**Interviewer:** The target is Activator of Hsp90 ATPase homologue 1/2-like C-terminal domain-containing protein.

Its sequence: MRIRTEVLIDAPLDVVWRAFNDPAEITQWDASDDWRTTWASNDLRVGGLLRLRIEPRHGEAGFDFAATYTWVEPMRRIDWRMEDGRHVRVDFRETGAGVMVNQAFDAEAVPSIEEQYRDWQDVLESFACHAAAIAERAGTGGRGRAPPARTPPRGI

The starting minibinder: GLEEKKEKIFELLKKEFPDLDEEEIKYLKFVTDRIVEQGPDLSFEYSYDIVKYNLEAFIKSKQ

A model of the two together, with the target as the first chain:
């Protein structure tokens, strides 16, 4: 059984791709109310490893996640296989309204399909917010820095 | 066919990267076969670009 999630992101494709795949970015969006990814690393190529440390927000007993990339097509598609053999595919597609990101993944036996869908969709929406925020900051030039009206000639 | 496409991509990239070691050559063969077999509708040029990206990433990962 495959579950499909999707999100449309108002951001440039290169921003979306980088935010999804850069380990320094992953730790900022890969989270829920119950857990967060506290570090990430990847070797973004076919046969390379994706590694995450996933920790509960409350309690103890975090765990390490590992997967092997089975497809890496820059700016278009990544696939990986998890240690239990379940497969994930993510497609990135530019549209007139932004970047459409589609995920398709093999379901686990538990929890329910609806619960799994909601969990993955919520994380994908967190990712979308993260990527859109990056694009907004890049697009606002002069962004929130103090006006230069009182800039000293030499900094003091 | 697919076998001809695999062979052409493999030989072109070996020529472009003349200093590949044995492990890198094995990887080039592996990723060429996978991209061509699993993406048969991709153009020759695009398949070449995808294989090249993965080869370059593998070479970099060894440094």
């Amino acid at each position: 059984m495959r579950i499909r999630t999707e999100v449309l992101i108002d951001a440039p494709l290169d921003v979306v791709w980088r935010a999804f795949n850069d380990p320094a970015e992953i730790t900022q969006w890969d989270a829920s109310d119950d857990w967060r990814t506290t570090w990430a690393s990847n070797d973004l190529r076919v046969g390379g490893l994706l590694r995450l440390r996933i920790e509960p927000r409350h309690g103890e007993a975090g765990f390490d996640f590992a997967a092997t990339y089975t497809w890496v097509e820059p700016m278009r598609r990544i696939d990986w296989r998890m240690e239990d053999g379940r497969h994930v595919r993510v497609d990135f597609r530019e549209t007139g309204a932004g970047v459409m990101v589609n995920q398709a993944f093999d379901a686990e036996a538990v929890p329910s399909i609806e619960e799994q869908y909601r969990d993955w969709q919520d994380v994908l929406e967190s990712f979308a917010c993260h990527a859109a925020a990056i694009a907004e900051r890049a697009g606002t030039g002069g962004r929130g820095r103090a006006p230069p009206a009182r800039t000293p000639p030499r900094g003091i | 066919g697919l076998e001809e496409k695999k062979e052409k991509i493999f030989e072109l990239l070996k020529k472009e990267f003349p200093d590949l070691d044995e492990e890198e050559i094995k990887y080039l063969k592996f990723v060429t076969d996978r991209i061509v077999e699993q993406g048969p509708d991709l153009s020759f040029e695009y398949s070449y670009d995808i294989v090249k990206y993965n080869l370059e990433a593998f070479i970099k990962s060894k440094q």

**Designer:** None of these binders has been made or tested; all structures and binding effects are predictions.

**Interviewer:** The first candidate carries Y27R, F30L and F58N. Binder Tyr27 and Phe58 rest against target Arg45, Phe30 touches target Val46, and Tyr27 hydrogen-bonds to that valine's backbone. What happens to binding?

**Designer:** It is predicted to fall sharply, with no reliable placement on the target. Losing three aromatic rings may strip too much packing from that target loop.

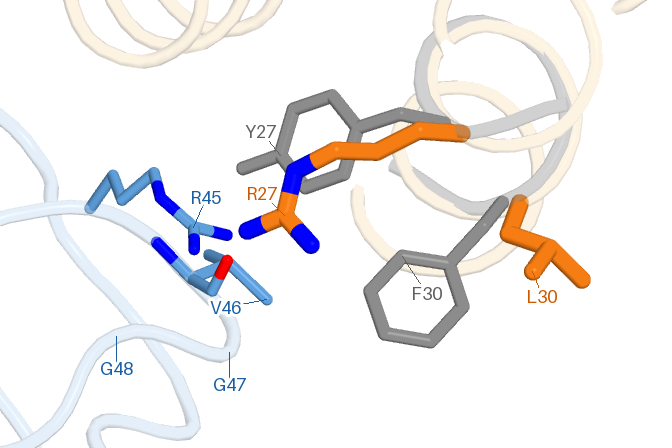
Y27R and F30L overlaid on the parent's pose, with old side chains gray, new ones orange, and target residues, including Arg45 and Val46, blue. Only one of the repeated predictions is pictured each time, with dashes for its possible hydrogen bonds; the discussion ignores those that don't recur across predictions.

**Interviewer:** Take G1S, I35A and Y53F. Binder Gly1 has no steady contact, Ile35 meets target Trp71, and Tyr53 touches target Val72 and Pro74 while hydrogen-bonding to Leu44's backbone. Is this candidate preferred?

**Designer:** No, the predictions strongly favor the parent, the best design so far. The candidate's position is uncertain, perhaps because alanine offers little packing and phenylalanine lacks the bonding hydroxyl.

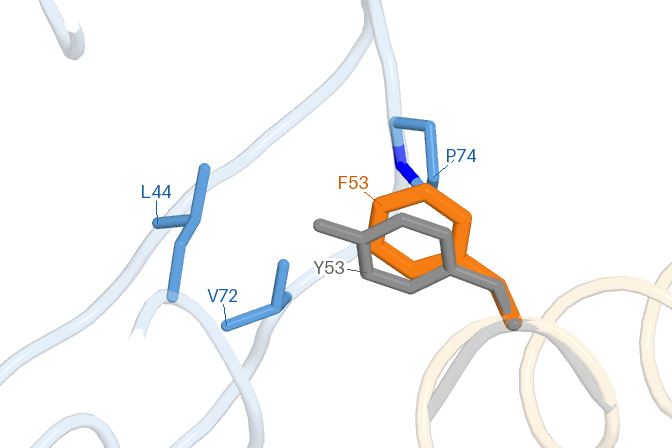
Y53F overlaid near target Leu44, Val72 and Pro74.

**Interviewer:** L42Y changes a contact with target Trp71, and Y53R replaces that same tyrosine. They come with N54H, where binder Asn54 hydrogen-bonds to the backbones of target Val46 and Val72. Tighter or looser?

**Designer:** Far looser, as modelled, with no dependable arrangement. Asparagine's amide both donates and accepts hydrogen bonds, a geometry histidine may not reproduce, though the other replacements could also matter.

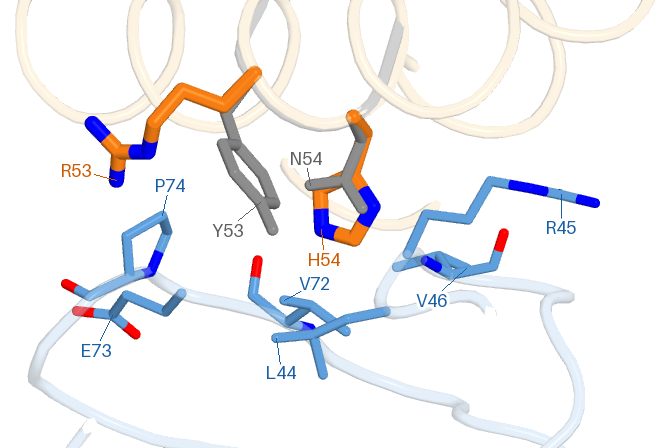
N54H and Y53R overlaid near target Leu44, Val46 and Val72.

**Interviewer:** Binder Arg34 hydrogen-bonds to target Thr70's backbone, while Ile35 leans on target Trp71 and Gly39 grazes it. Are R34Y, I35W and G39Y harmful or helpful?

**Designer:** Very harmful, the prediction suggests. No convincing complex forms, possibly because three large aromatics crowd this patch.

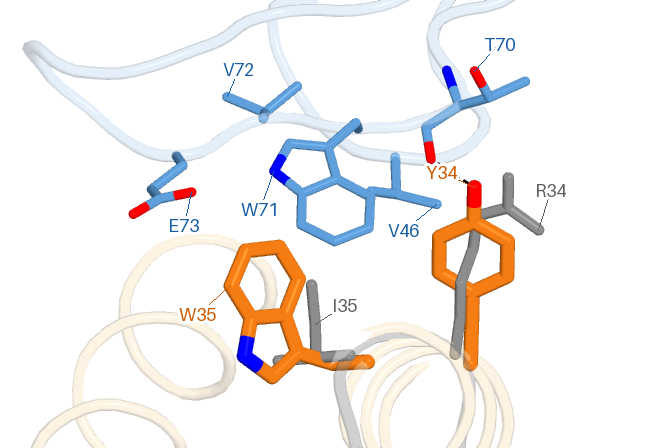
R34Y and I35W beside target Thr70 and Trp71.

**Interviewer:** What do G39N, I50V and S61D do to binding? Besides the glycine, they replace binder Ile50, which lies against target Glu73, and Ser61, which brushes target Asp43 and Arg45.

**Designer:** Predicted binding drops steeply, and the placement is unclear. Reduced packing or lost glycine flexibility could contribute.

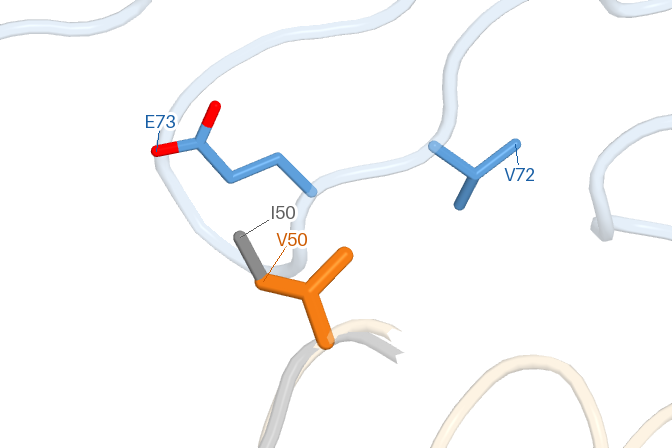
I50V overlaid near target Val72 and Glu73.

**Interviewer:** Y27L alone replaces the tyrosine that touches target Arg45 and bonds to Val46's backbone. Would it be preferred?

**Designer:** No, the parent is expected to bind better. Leucine only skims those two residues, which suggests the tyrosine's reach and hydroxyl are useful.

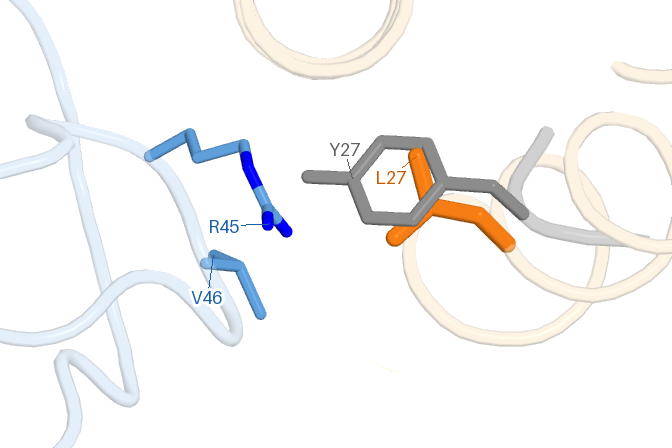
Y27L beside target Arg45 and Val46.

**Interviewer:** Y27T changes that tyrosine again, with V31F and I50K at contacts with target Val46 and Glu73, respectively. Is this a tighter or looser binder?

**Designer:** Much looser in the prediction, with no settled position. Lysine could in principle pair with the glutamate, but the missing tyrosine or crowding by phenylalanine may outweigh that.

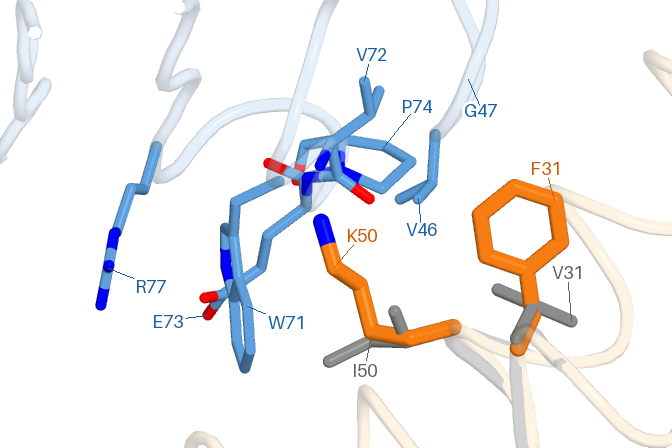
V31F and I50K overlaid near target Val46 and Glu73.

**Interviewer:** Consider I35Q, Y46F and N54L. Binder Ile35 meets target Trp71, Tyr46 hydrogen-bonds to target Glu73, and Asn54 bridges two stretches of target backbone. Harmful or helpful?

**Designer:** Severely harmful to predicted binding, leaving no trustworthy pose. Neither phenylalanine nor leucine can form side-chain hydrogen bonds, a plausible cause.

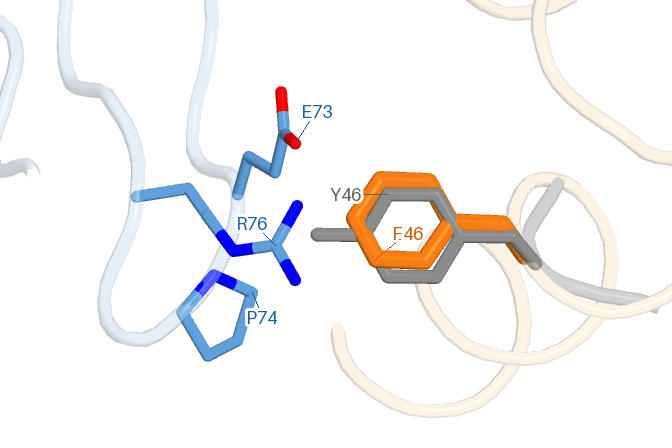
Y46F overlaid near target Glu73, Pro74 and Arg76.

**Interviewer:** Q38N shortens binder Gln38, which rests on target Trp71. What happens to binding?

**Designer:** It is predicted to rise, and this candidate becomes the parent. Asn38 still rests on the tryptophan, so the contacts don't explain the gain. Perhaps the shorter side chain sacrifices less freedom on binding.

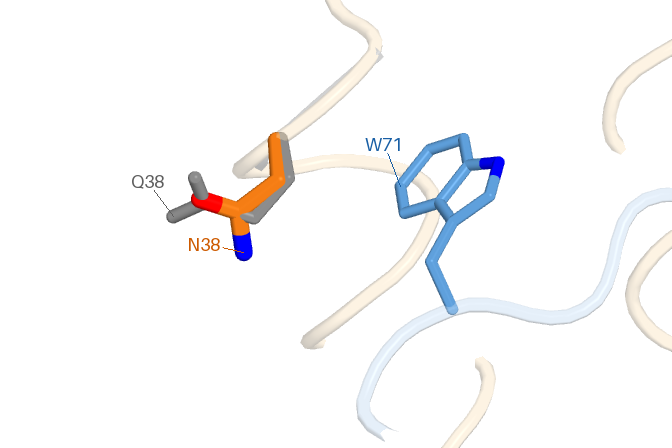
Q38N beside target Trp71.

**Interviewer:** Would S61H, at the serine brushing target Asp43 and Arg45, be preferred over this parent?

**Designer:** No, the parent's computed binding is far better. The candidate cannot be placed reliably. The ring may fit poorly, but the serine's faint contacts don't explain so large a loss.

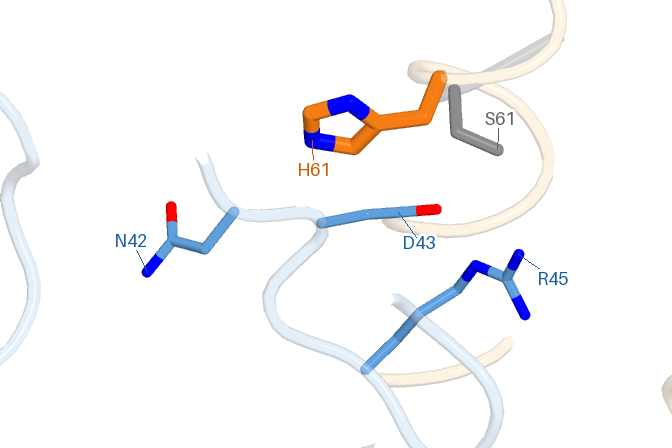
S61H overlaid near target Asp43 and Arg45.

**Interviewer:** Next are R34F, N54M and F58V. In this parent, Arg34 only grazes target Val46, Thr70 and Trp71. Binder Asn54 keeps its backbone bonds, and Phe58 meets target Arg45. Tighter or looser?

**Designer:** Far looser, by prediction, with no clear docking position. Methionine cannot replace the amide's paired bonds, and valine probably covers less of the target arginine.

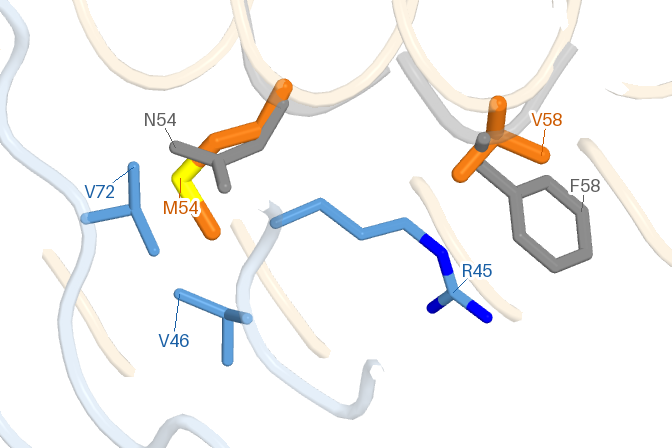
N54M and F58V overlaid near target Arg45, Val46 and Val72.

**Interviewer:** Is G39I alone harmful or helpful? That binder glycine sits in a loop and hardly reaches target Trp71.

**Designer:** Very harmful, apparently, as no reliable complex is predicted. Glycine may permit a turn or a close approach that larger residues cannot, consistent with the earlier candidates containing G39Y and G39N.

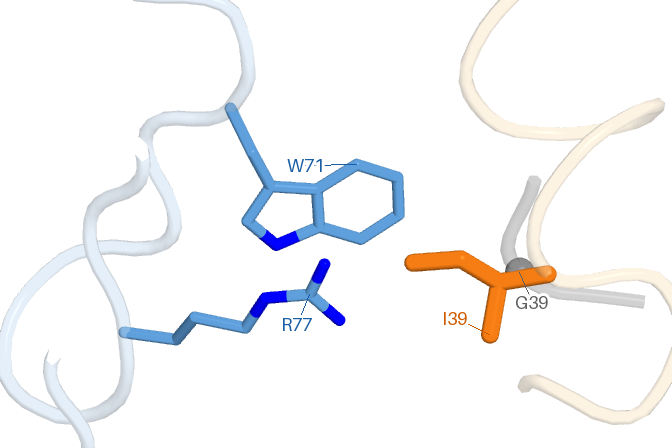
G39I overlaid near target Trp71 and Arg77.

**Interviewer:** How does binding respond to F30E, I35F and S61E? The old residues touch target Val46, Trp71 and, faintly, the Asp43 and Arg45 pair, respectively.

**Designer:** Predicted binding goes up, and all three carry forward. Binder Phe35 spans target Val46 and Trp71, Glu30 has no steady contact, and Glu61 lies against target Asp43 despite their like charges. Binder Arg34 gains packing with target Val46, while Tyr27 and Leu42 lose theirs with target Arg45 and Trp71. The phenylalanine's reach may help, but no replacement is isolated.

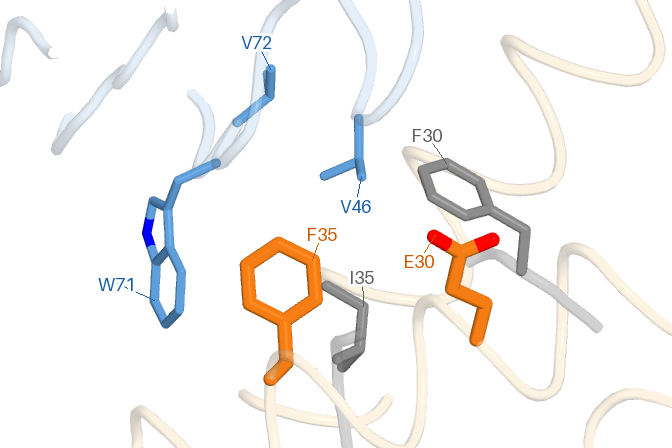
I35F and F30E with target Val46 and Trp71.

**Interviewer:** Y46R and I50R replace both residues lying against target Glu73, and N54V replaces the bridging asparagine. Would that candidate be preferred?

**Designer:** No, the parent is modelled to bind far better, and the candidate's pose is unresolved. Any attraction to the glutamate seems insufficient to offset the lost packing and backbone bonds.

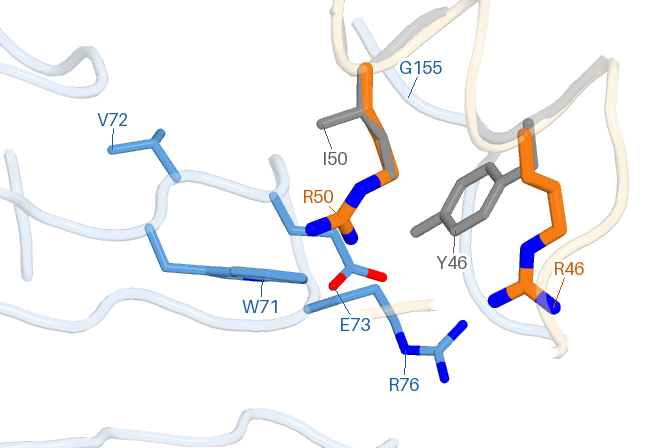
Y46R and I50R overlaid near target Trp71, Glu73 and Arg76.

**Interviewer:** And F35P, I50F and A57E? Binder Phe35 covers target Val46 and Trp71, Ile50 meets target Glu73, and Ala57 touches target Arg45. Tighter or looser?

**Designer:** Much looser, as computed. Binder Phe50 spreads across target Val46, Trp71, Val72 and Glu73, and binder Glu57 still touches the arginine, but Pro35 scarcely reaches the tryptophan. Proline may also distort the binder's second helix, outweighing the added contacts.

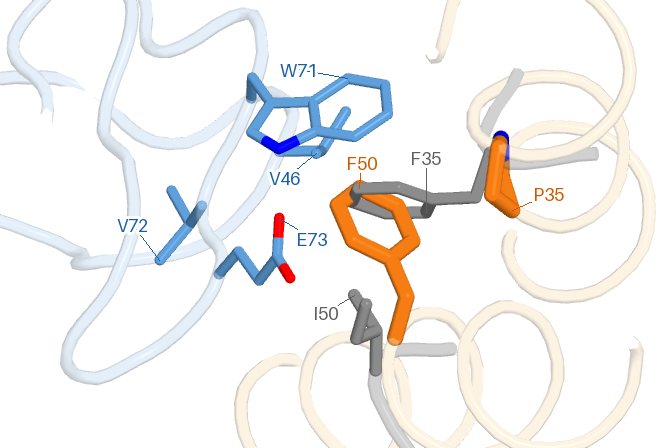
I50F and F35P with target Val46, Trp71, Val72 and Glu73.

**Interviewer:** Y27F and Y53F replace the tyrosines bonded to the backbones of target Val46 and Leu44, and A57Y replaces the alanine against target Arg45. Harmful or helpful?

**Designer:** Strongly harmful in the prediction, with no credible placement. Both hydroxyls disappear, and tyrosine may be too bulky for the alanine's space.

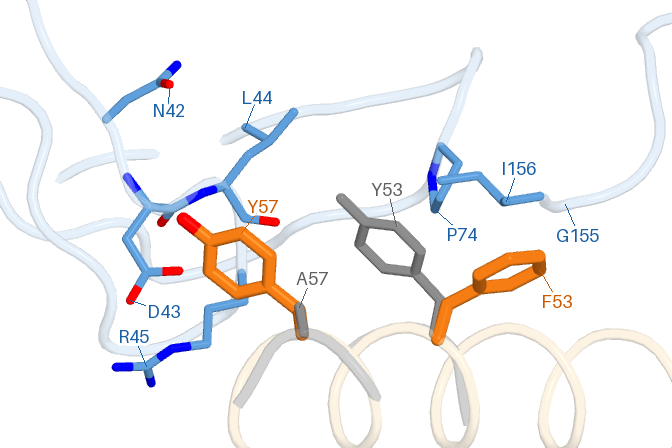
Y53F and A57Y overlaid near target Leu44, Arg45 and Pro74.

**Interviewer:** R34H replaces the arginine touching target Val46 and bonding to Thr70's backbone. F35I and E61S restore starting residues, the first at the contact with target Val46 and Trp71, the second beside target Asp43. What happens to binding?

**Designer:** It is expected to increase, making this the parent. Binder His34 keeps both of the arginine's contacts, Ile35 meets only target Trp71, and Ser61 again makes faint contact. Binder Tyr27 and Leu42 regain their lost packing. That recovery and relief of charge repulsion may both help, though the replacements' effects can't be separated.

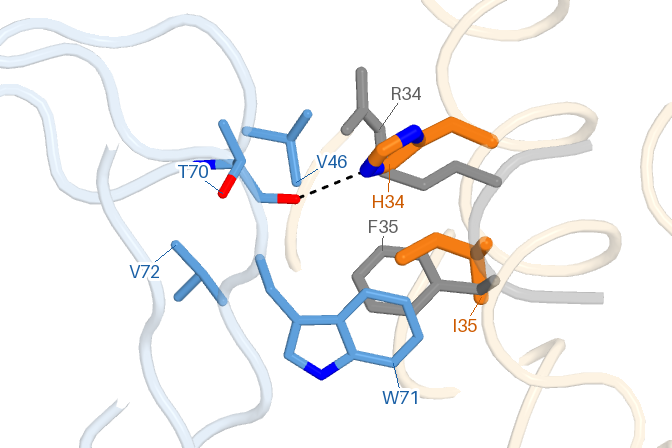
R34H and F35I beside target Val46, Thr70 and Trp71.

**Interviewer:** Would Y27M be preferred? Binder Tyr27 again rests on target Arg45 and bonds to Val46's backbone.

**Designer:** No, the parent has better predicted binding. Methionine merely grazes target Val46, and binder His34 loses its packing there. As with leucine, a hydrophobic chain seems a poor substitute for a ring bearing a hydroxyl.

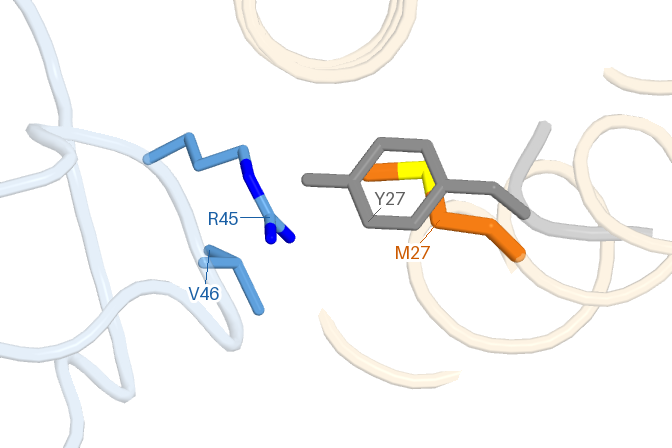
Y27M beside target Arg45 and Val46.

**Interviewer:** Which candidate ranks highest overall?

**Designer:** The one differing from the start by F30E, R34H and Q38N. It is predicted to bind far better than the start, with a confidently modelled interface.

Its sequence: GLEEKKEKIFELLKKEFPDLDEEEIKYLKEVTDHIVENGPDLSFEYSYDIVKYNLEAFIKSKQ

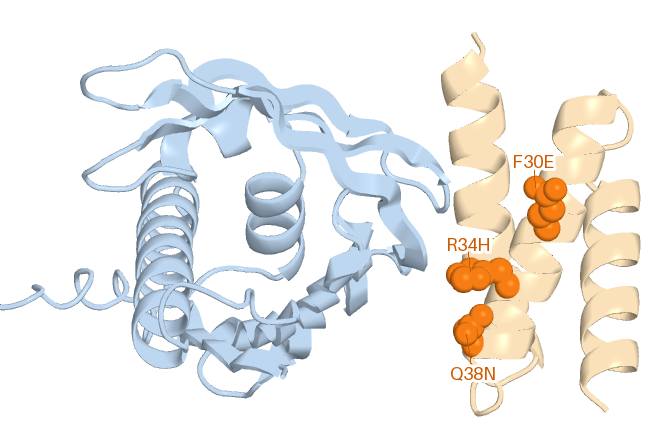
The whole complex, with the target pale blue, the binder pale orange, and the F30E, R34H and Q38N side chains as orange spheres.

**Interviewer:** What does this target want from a binder?

**Designer:** The predictions favor hydrogen bonds to its exposed backbone, surrounded by close packing. Binder Tyr27, His34 and Tyr53 bond to target Val46, Thr70 and Leu44, respectively, and binder Asn54 bridges target Val46 and Val72. Among these, only Tyr27 is supported by single replacements.

Around target Trp71, they favor hydrophobic side chains at binder positions 35 and 42, with isoleucine or phenylalanine tolerated at 35, and a short amide at 38. Binder Tyr46 and Ile50 cover target Glu73, Val31 meets target Val46, and Ala57 and Phe58 lie against target Arg45. Binder position 30 needs no aromatic ring.

They disfavor trading Tyr27 for a nonaromatic residue, enlarging Gly39, or placing histidine at 61. Less certainly, since the evidence comes from combined replacements, they disfavor proline at 35, replacing Asn54, and removing the hydroxyls of Tyr46 and Tyr53.